Q: The target is an MGMT family protein from a Bryobacteraceae bacterium: MKLEEFRAIVRCIERGQVMTYAQVAAAAGYPTGARQVVWSLKACPPDVPWHRVVGKGLEVRLSGLPGLEQITRLELEGWRVRGRKLVRLEEESQSQLKAPRTTRRKNAAKTW

The starting binder is an antibody Fv, numbered sequentially along each chain: VH: QVQLLESGAELARPGASVKLSCKASGYTFTDYIMQWVRQRPGQGLEWIGAILPRPGVTRYSQKFKGKATLTADTSSSTASMQLSSLASEDSAVYYCARGNMIIDYWGQGTSVTVSS VL: DIQMTQSPSSLSASLGGKVTITCKANQDIDDDVAWYQHKPGKGPRLLIYYAFPLYSGISSRFSGSGSGRDYSFSISNLEPEDAATYYCLQEDDDSVTFGGGTKLEIK

This is the structural model for those sequences.
């Protein structure tokens, strides 16, 4: 039962967005359940966007080939990954990049 | 409904090569990593290596580098392992197994016998 | 190199009983251990992953425990179908390592 609650939260993460394990746990009403979120994702169906869940500090926690797959999928969704850490695109091309996405990014940062 | 259908038994001479295949059905082949494991007679399980079918990235056990070559054909949903320079100690049952973050489904095994 | 020392290598137990199998790693593996059942002529079956949770469809008669380097796997209320060889498995960035296996016989 609890595992499916975490998966339901993860299914709501949109392309180009991420949540931490702790944020998923809190959103499901189990704020100390970050480790159980890991359990739910390791055995989840492939339609669950498990790659959008990362560790504290936007760090890819999966190792081995699954970790490489996570990085690959995140890069296809617009993230840049250095080592194991997600980094926002630093090329502020112009203010236009900031305008519509700054509002969205500022709101995402405020919601955690 | 998930099925991993492994190729039939192989009999080979020392020094030869064989190619084992594992045809996947009942799931999206490119969503899962494919693992290869063997079991020699009277022994436990030994990991050989793994392949991520798209884009074809592999990992090998140190013991099997140069011995095993893993490939994947996404158009036919088939993973393959070529074993080269066969010796008697390569006589074993070879399994393919799928995994994403856990290895959850295994083929029935392919017997390889190396004899002079 | 991670090494997994599984014990005992074989075990005989009565129906309805309980058995416990252990795996010890040569370094901390942060719960990244799985337990498999293997019967002749079939591929292994996943029972427990990441040390504790049951895989989908697996009986709660199976359980996992442990931390750090030391992990245990138990079967309660033994049934005839539990006769098999059991393996622990550890994954890390570079490799997958199996324990030596435990053959369980039901008497």
């Amino acid at each position: 039962m609890k595992l499916e609650e975490f998966r339901a939260i993860v299914r709501c993460i949109e392309r180009g967005q991420v949540m931490t394990y702790a944020q998923v746990a809190a959103a499901a009403g189990y704020p100390t359940g970050a480790r159980q979120v890991v359990w739910s994702l390791k055995a989840c169906p492939p339609d669950v966007p498990w790659h959008r869940v990362v560790g504290k500090g936007l760090e890819v926690r999966l190792s081995g080939l699954p970790g490489l797959e996570q990085i690959t999928r995140l890069e296809l969704e617009g993230w840049r990954v250095r080592g194991r850490k997600l980094v926002r695109l630093e090329e502020e091309s112009q203010s236009q990049l900031k305008a519509p996405r700054t509002t969205r990014r500022k709101n995402a940062a405020k919601t955690w | 409904q998930v099925q991993l259908l492994e190729s039939g038994a192989e009999l080979a001479r020392p020094g030869a090569s064989v190619k084992l295949s594992c045809k996947a059905s009942g799931y999206t082949f490119t969503d899962y990593i494919m693992q290869w494991v063997r079991q020699r007679p009277g022994q436990g399980l030994e990991w050989i290596g793994a392949i991520l079918p798209r884009p074809g990235v592999t990992r090998y056990s140190q013991k099997f580098k140069g011995k095993a070559t893993l490939t994947a054909d996404t158009s036919s949903s088939t993973a393959s392992m070529q074993l080269s320079s066969l010796a008697s100690e390569d006589s074993a049952v070879y399994y393919c197994a799928r995994g994403n973050m856990i290895i959850d489904y295994w083929g029935q095994g392919t017997s390889v016998t190396v004899s002079s | 190199d991670i090494q997994m020392t599984q014990s005992p290598s074989s075990l005989s137990a009565s129906l309805g009983g309980k058995v416990t199998i252990t795996c010890k790693a040569n370094q901390d593996i942060d719960d990244d251990v799985a337990w498999y059942q293997h019967k002749p002529g079939k591929g292994p079956r996943l029972l427990i992953y990441y040390a504790f949770p049951l895989y989908s469809g697996i009986s709660s008669r199976f359980s996992g425990s442990g931390s750090g380097r030391d992990y245990s796997f138990s079967i309660s209320n033994l049934e005839p179908e539990d006769a098999a060889t059991y393996y622990c498995l550890q994954e890390d960035d570079d490799s997958v390592t199996f324990g030596g296996g435990t053959k369980l016989e039901i008497k």

Where do they meet?

A: Mostly along the target's helices. The heavy-chain CDR-H3 loop lies against target Leu41, Lys42, Ala43, Trp50 and Leu62, while CDR-H1 and CDR-H2 cover target Pro46, Leu65, Pro66, Leu68 and Glu69. Light-chain aromatics surround target Trp39, and light-chain aspartates pair with target Arg35. Every structure and outcome here is a computational prediction, with nothing measured experimentally.

Q: Is the heavy-chain Asn100Leu + Met101Asp mutant predicted to be a stronger binder?

A: No, weaker. In CDR-H3, Leu100 keeps contact with target Trp50 and adds Glu69. Asp101 forms a salt bridge with target Lys42 but gives up the methionine's packing against Leu41, Trp50 and Leu62. That largely hydrophobic patch probably suits a charge poorly, though either change could be responsible.

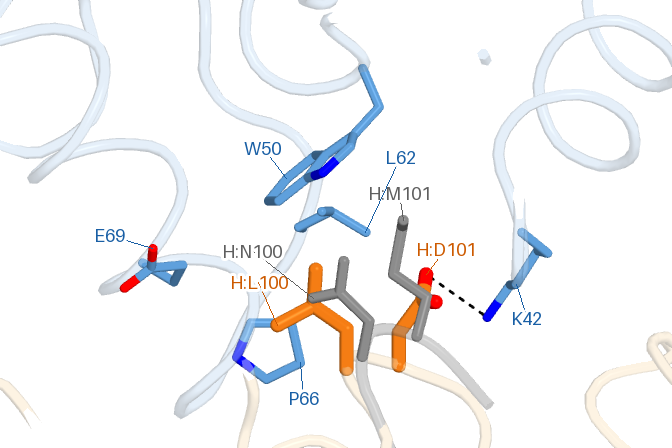
Heavy-chain Asn100Leu + Met101Asp near target Lys42, Trp50 and Leu62, with the old binder laid onto the new pose, old side chains gray, new ones orange and target residues blue. Here and below, any dashes link polar atoms that lie close in one sampled model; the text follows the consensus of the predictions, so the two can differ.

Q: Does heavy-chain Met101Leu undermine the parent's predicted binding?

A: Yes, it does. Leucine touches the same target residues as methionine, so its own contacts don't explain the decline. Elsewhere, light-chain Asp93 loses a hydrogen bond to the backbone of target Gly64, and heavy-chain Asp31 gains contact with target Arg73 but nears the like-charged Glu69.

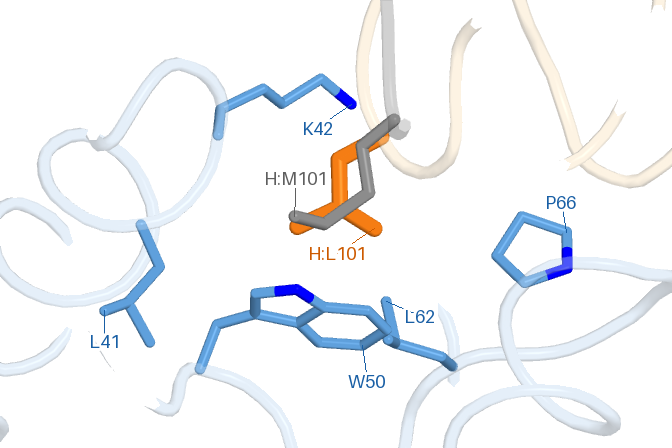
Heavy-chain Met101Leu among target Leu41, Lys42, Trp50 and Leu62.

Q: Hypothetically, would heavy-chain Pro55Lys + Met101Leu make binding worse or better?

A: Far better, by prediction, and this mutant becomes the parent. In CDR-H2, Pro55 has no steady target contact, whereas Lys55 lies against target Leu68 and Thr72. Leu101 keeps the methionine's partners and adds a backbone hydrogen bond to target Lys42. Since Met101Leu alone is unfavorable, the lysine appears to drive the gain, perhaps through its long aliphatic stem or by freeing the loop from proline's constraint.

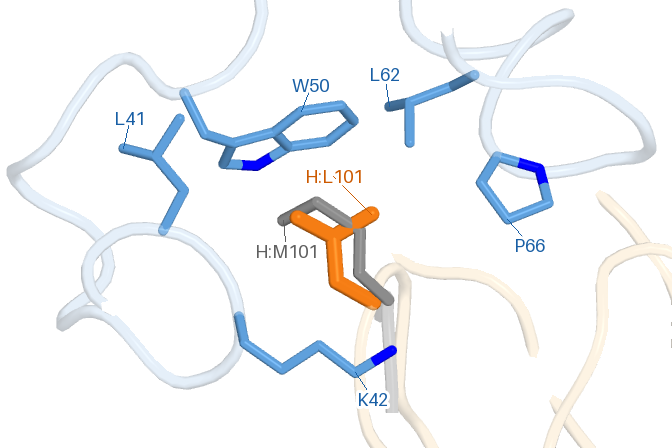
Heavy-chain Met101Leu in the double mutant, with target Leu41, Lys42, Trp50 and Leu62.

Q: Would heavy-chain Leu52Tyr bind any differently from the parent?

A: Essentially no differently in the model, so the leucine stays. This CDR-H2 tyrosine keeps target Leu68 and Glu69 and reaches Thr72. Heavy-chain Arg54 loses its salt bridge to target Glu69 but meets Leu76, while heavy-chain Asn100 gains contact with target Ala43. The gains and losses may cancel.

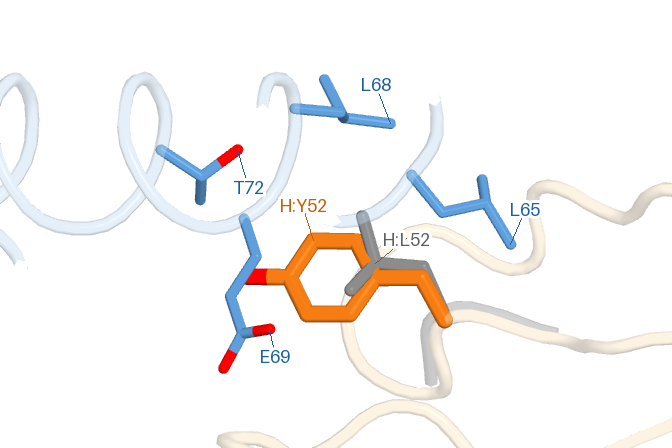
Heavy-chain Leu52Tyr beside target Leu68, Glu69 and Thr72.

Q: Is heavy-chain Lys55Tyr + Leu101Asn expected to be a stronger binder?

A: No, a far weaker one. Tyr55 keeps target Thr72 but lets go of Leu68. Asn101 retains only target Lys42, abandoning Leu41, Trp50 and Leu62. A small polar side chain plausibly fills that patch badly, but the two effects can't be separated.

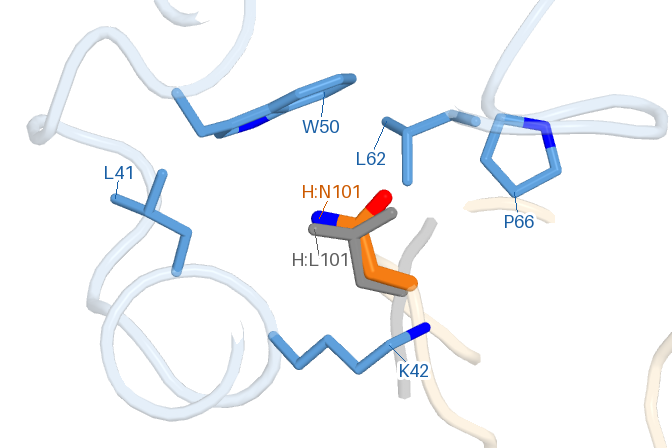
Heavy-chain Leu101Asn with target Leu41, Lys42, Trp50 and Leu62.

Q: Does heavy-chain Leu52Phe + light-chain Tyr55His undermine what the parent does well?

A: Yes, predicted binding falls steeply. Heavy-chain Phe52 adds target Thr72 to the leucine's contacts, while heavy-chain Arg54 loses its salt bridge to target Glu69. In CDR-L2, the smaller histidine only grazes target Ala43, where the tyrosine sits snugly. This pair alone can't show which matters.

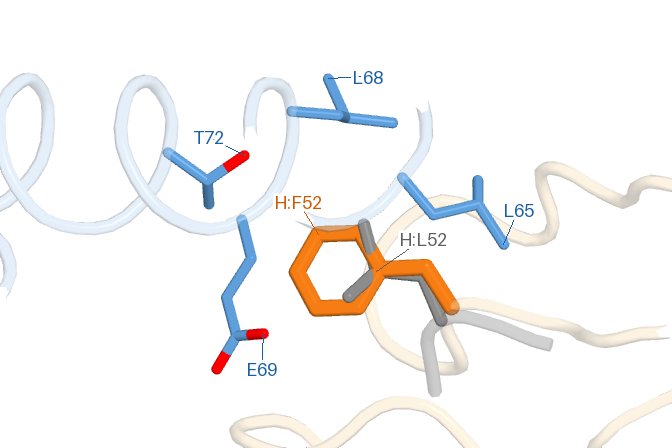
Heavy-chain Leu52Phe in the double mutant, near target Leu68, Glu69 and Thr72.

Q: Would light-chain Phe52Tyr make predicted binding worse or better?

A: Neither, and the parent stands. Both rings rest against target Trp39 from CDR-L2, and the added hydroxyl finds no new partner. The ring seems to do the work.

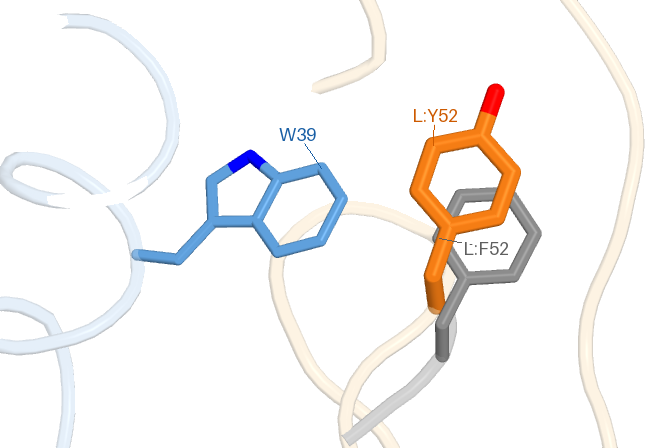
Light-chain Phe52Tyr against target Trp39.

Q: Would heavy-chain Leu52Phe by itself bind any differently from the parent?

A: Yes, far more weakly in the model, so the earlier pair needs no histidine to explain its decline. The ring again reaches target Thr72, and the bridge between heavy-chain Arg54 and target Glu69 again breaks. Yet tyrosine also breaks it and holds level, so neither bulk nor that loss is a full explanation. Phenylalanine may lack the tyrosine mutant's compensating contacts.

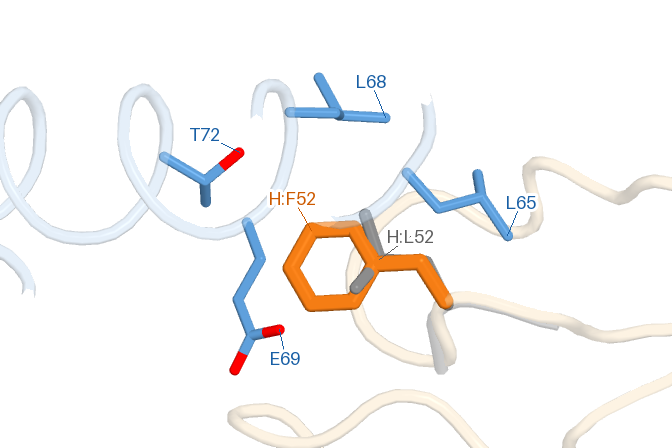
Heavy-chain Leu52Phe alone, beside target Leu68, Glu69 and Thr72.

Q: Is heavy-chain Ile102Trp a stronger binder in the predictions?

A: No, it is much weaker. The CDR-H3 isoleucine nestles against target Lys42 and Ala43. Tryptophan keeps Ala43 and hydrogen-bonds to the Lys42 backbone, but heavy-chain Leu101 loses both its own bond to that lysine and its contact with target Leu41. The large ring probably crowds its neighbor out of position.

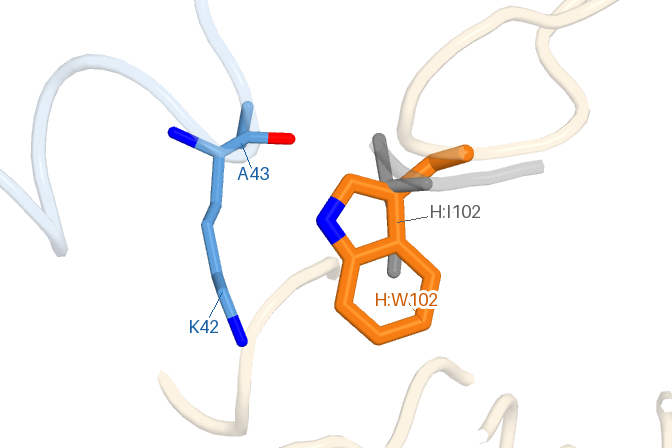
Heavy-chain Ile102Trp next to target Lys42 and Ala43.

Q: Does light-chain Asp32Trp undermine the parent's expected binding?

A: Yes, severely. In the parent, this CDR-L1 aspartate forms a salt bridge with target Lys42. Tryptophan merely leans on that lysine, and heavy-chain Ile102 loses contact with it too. The positive charge appears to need an acidic partner.

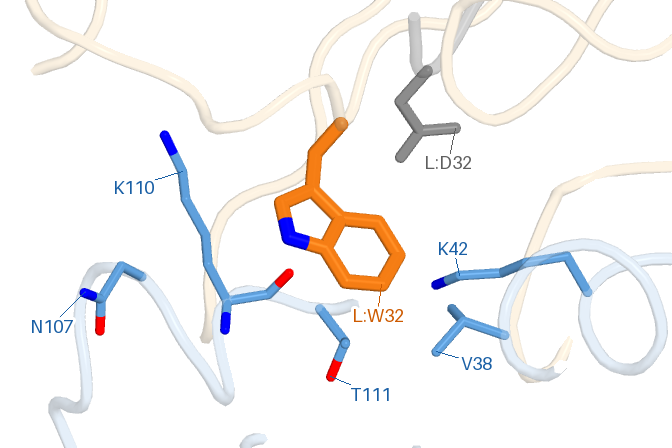
Light-chain Asp32Trp with target Val38, Lys42 and Lys110.

Q: Hypothetically, would heavy-chain Asp31Tyr + Asn100Tyr make binding worse or better?

A: Worse, as modelled. In CDR-H1, Tyr31 removes a negative charge near target Glu69 and keeps the backbone bond to Arg73. Tyr100 extends from target Trp50 to Pro66 and Glu69, hydrogen-bonding to the backbones of Pro66 and Gln70. However, heavy-chain Leu101 loses target Trp50 and heavy-chain Ile102 loses target Lys42. The new contacts may cost better ones, though neither change is isolated.

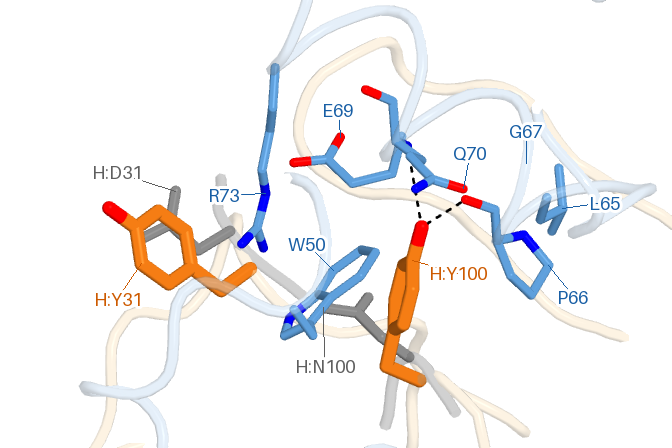
Heavy-chain Asp31Tyr + Asn100Tyr near target Trp50, Pro66, Glu69, Gln70 and Arg73.

Q: Would heavy-chain Val57Phe + Asn100Asp bind any differently from the parent?

A: Yes, far more weakly by prediction. In the parent, CDR-H2 Val57 touches target Leu65 and Leu68, and Asn100 touches target Trp50. The mutant has no reliable modelled placement, so its contacts are unknown. Crowding by the ring or a new acid near target Glu69 are only guesses.

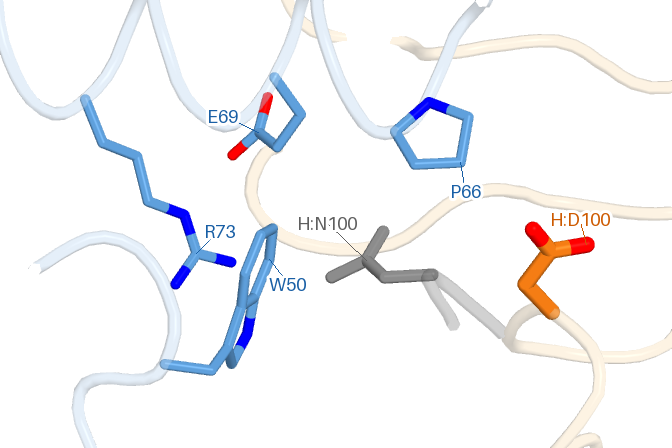
Heavy-chain Asn100Asp near target Trp50, Pro66 and Glu69, with the mutant laid onto the parent's pose.

Q: Is heavy-chain Thr30Ser predicted to be a stronger binder?

A: No, it binds about as well, and the threonine stays. Either residue only brushes target Glu69 from CDR-H1, so the missing methyl group presumably matters little.

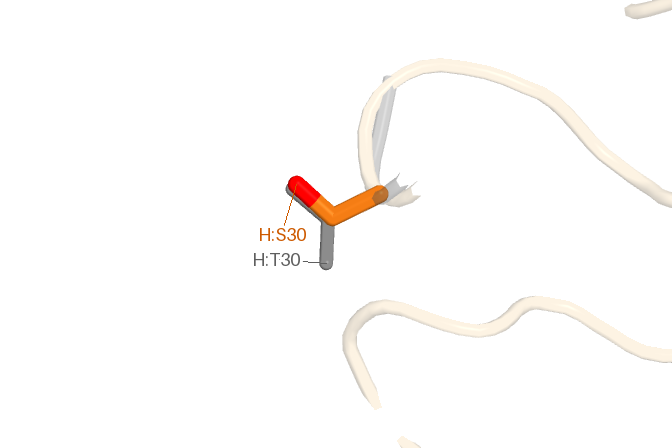
Heavy-chain Thr30Ser, with no target residue close enough to be drawn.

Q: Does light-chain Asp30Gln + Asp32Tyr undermine the parent's modelled binding?

A: Yes, greatly. Two CDR-L1 salt bridges disappear: Gln30 loses target Arg35 and finds no lasting replacement, while Tyr32 only packs against target Lys42. This echoes the tryptophan at light-chain 32, but leaves the share of each change unknown.

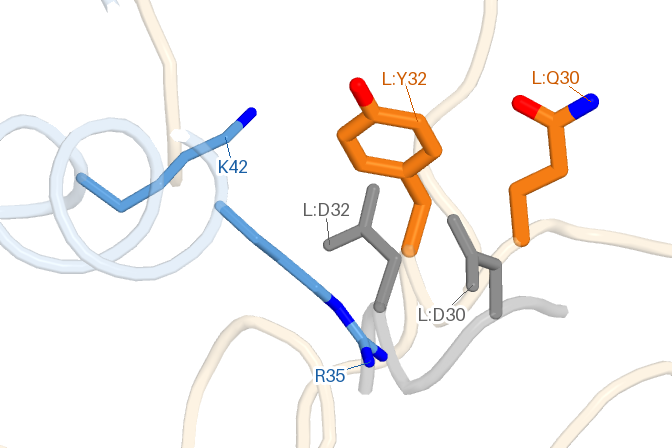
Light-chain Asp30Gln + Asp32Tyr facing target Arg35 and Lys42.

Q: Would heavy-chain Arg54His make predicted binding worse or better?

A: Worse. This CDR-H2 histidine keeps target Thr72 and avoids the arginine's like-charge approach to target Arg73, but trades the Glu69 salt bridge for a hydrogen bond. The charge pair seems worth more than the relief from repulsion.

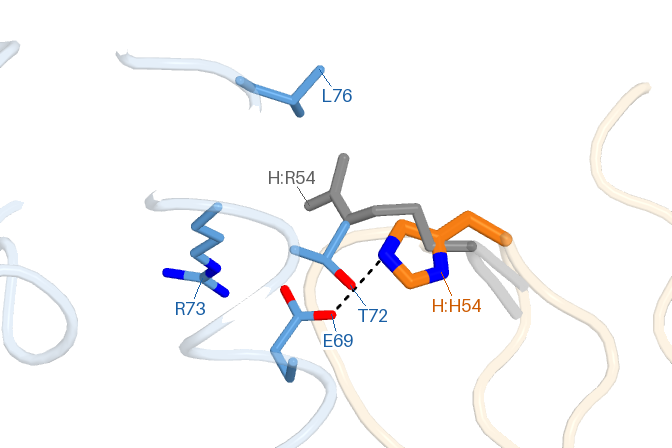
Heavy-chain Arg54His near target Glu69, Thr72 and Arg73.

Q: Would heavy-chain Tyr32Val bind any differently from the parent?

A: Yes, more strongly in the model, making it the new parent. The CDR-H1 tyrosine by now scarcely reaches target Pro46, whereas valine packs against it, as does heavy-chain Arg98. Heavy-chain Leu101 gains target Pro66, and heavy-chain Arg54 shifts its packing from target Thr72 to Glu69. The smaller side chain may let the loops settle closer.

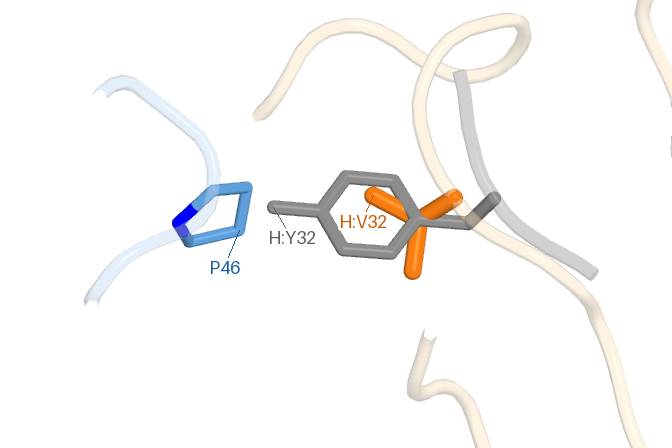
Heavy-chain Tyr32Val beside target Pro46.

Q: Is heavy-chain Ile51Lys + Leu52Val expected to be a stronger binder?

A: No, weaker. In CDR-H2, Ile51 just skims target Leu65, and Lys51 makes no stable contact. Val52 touches target Leu65 instead of Leu68 and Glu69, and heavy-chain Arg54 stops packing against that glutamate. Valine may be too short, although the lysine could also disturb the loop.

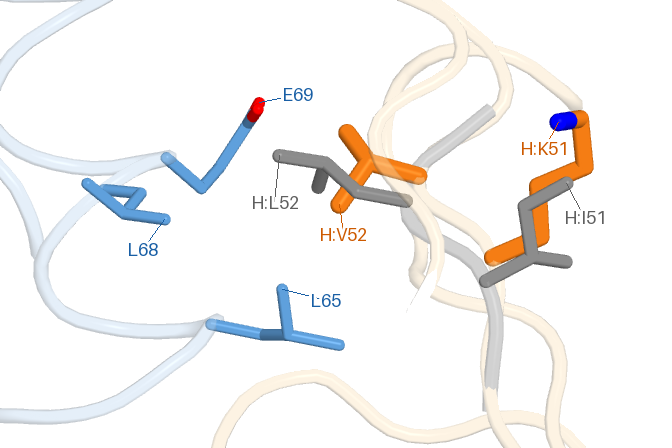
Heavy-chain Ile51Lys + Leu52Val near target Leu65, Leu68 and Glu69.

Q: Which design comes out best overall?

A: The one carrying heavy-chain Tyr32Val + Pro55Lys + Met101Leu, predicted to bind far better than the start, with a confidently modelled interface: VH: QVQLLESGAELARPGASVKLSCKASGYTFTDVIMQWVRQRPGQGLEWIGAILPRKGVTRYSQKFKGKATLTADTSSSTASMQLSSLASEDSAVYYCARGNLIIDYWGQGTSVTVSS VL: DIQMTQSPSSLSASLGGKVTITCKANQDIDDDVAWYQHKPGKGPRLLIYYAFPLYSGISSRFSGSGSGRDYSFSISNLEPEDAATYYCLQEDDDSVTFGGGTKLEIK

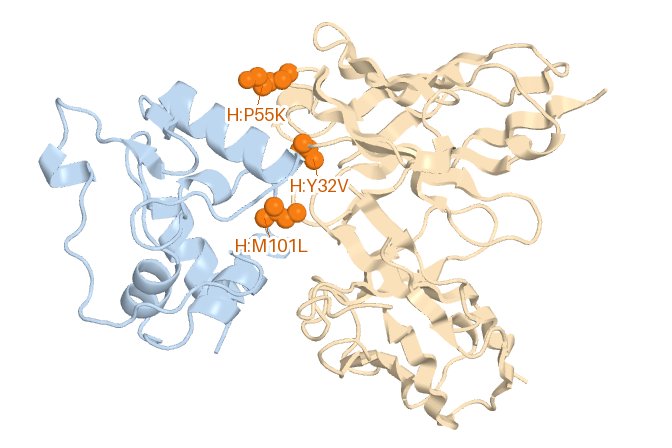
The whole final complex, with the target pale blue, the binder pale orange and the side chains that differ from the start as orange spheres.

Q: What does this target want from a binder?

A: The predictions favor moderately sized hydrophobic side chains in CDR-H3: leucine or methionine at heavy-chain 101 against target Leu41, Lys42 and Leu62, and isoleucine at heavy-chain 102 against target Lys42 and Ala43. They favor a compact valine at heavy-chain 32 for target Pro46. Along the target's Leu68 to Thr72 stretch, they prefer heavy-chain Leu52, Arg54 and Lys55, with the arginine pairing with target Glu69.

On the light chain, they favor keeping the CDR-L1 aspartates, especially Asp32, facing target Arg35, Lys42 and Lys110, and aromatic rings around target Trp39. Phenylalanine and tyrosine serve about equally at light-chain 52.

They disfavor aromatics at light-chain 32, tryptophan at heavy-chain 102, phenylalanine at heavy-chain 52 and histidine at heavy-chain 54. Polar residues at heavy-chain 101 and replacements for heavy-chain Asn100 also look unpromising, though these appear only in paired changes. Extra contacts from a larger side chain often come at a neighbor's expense.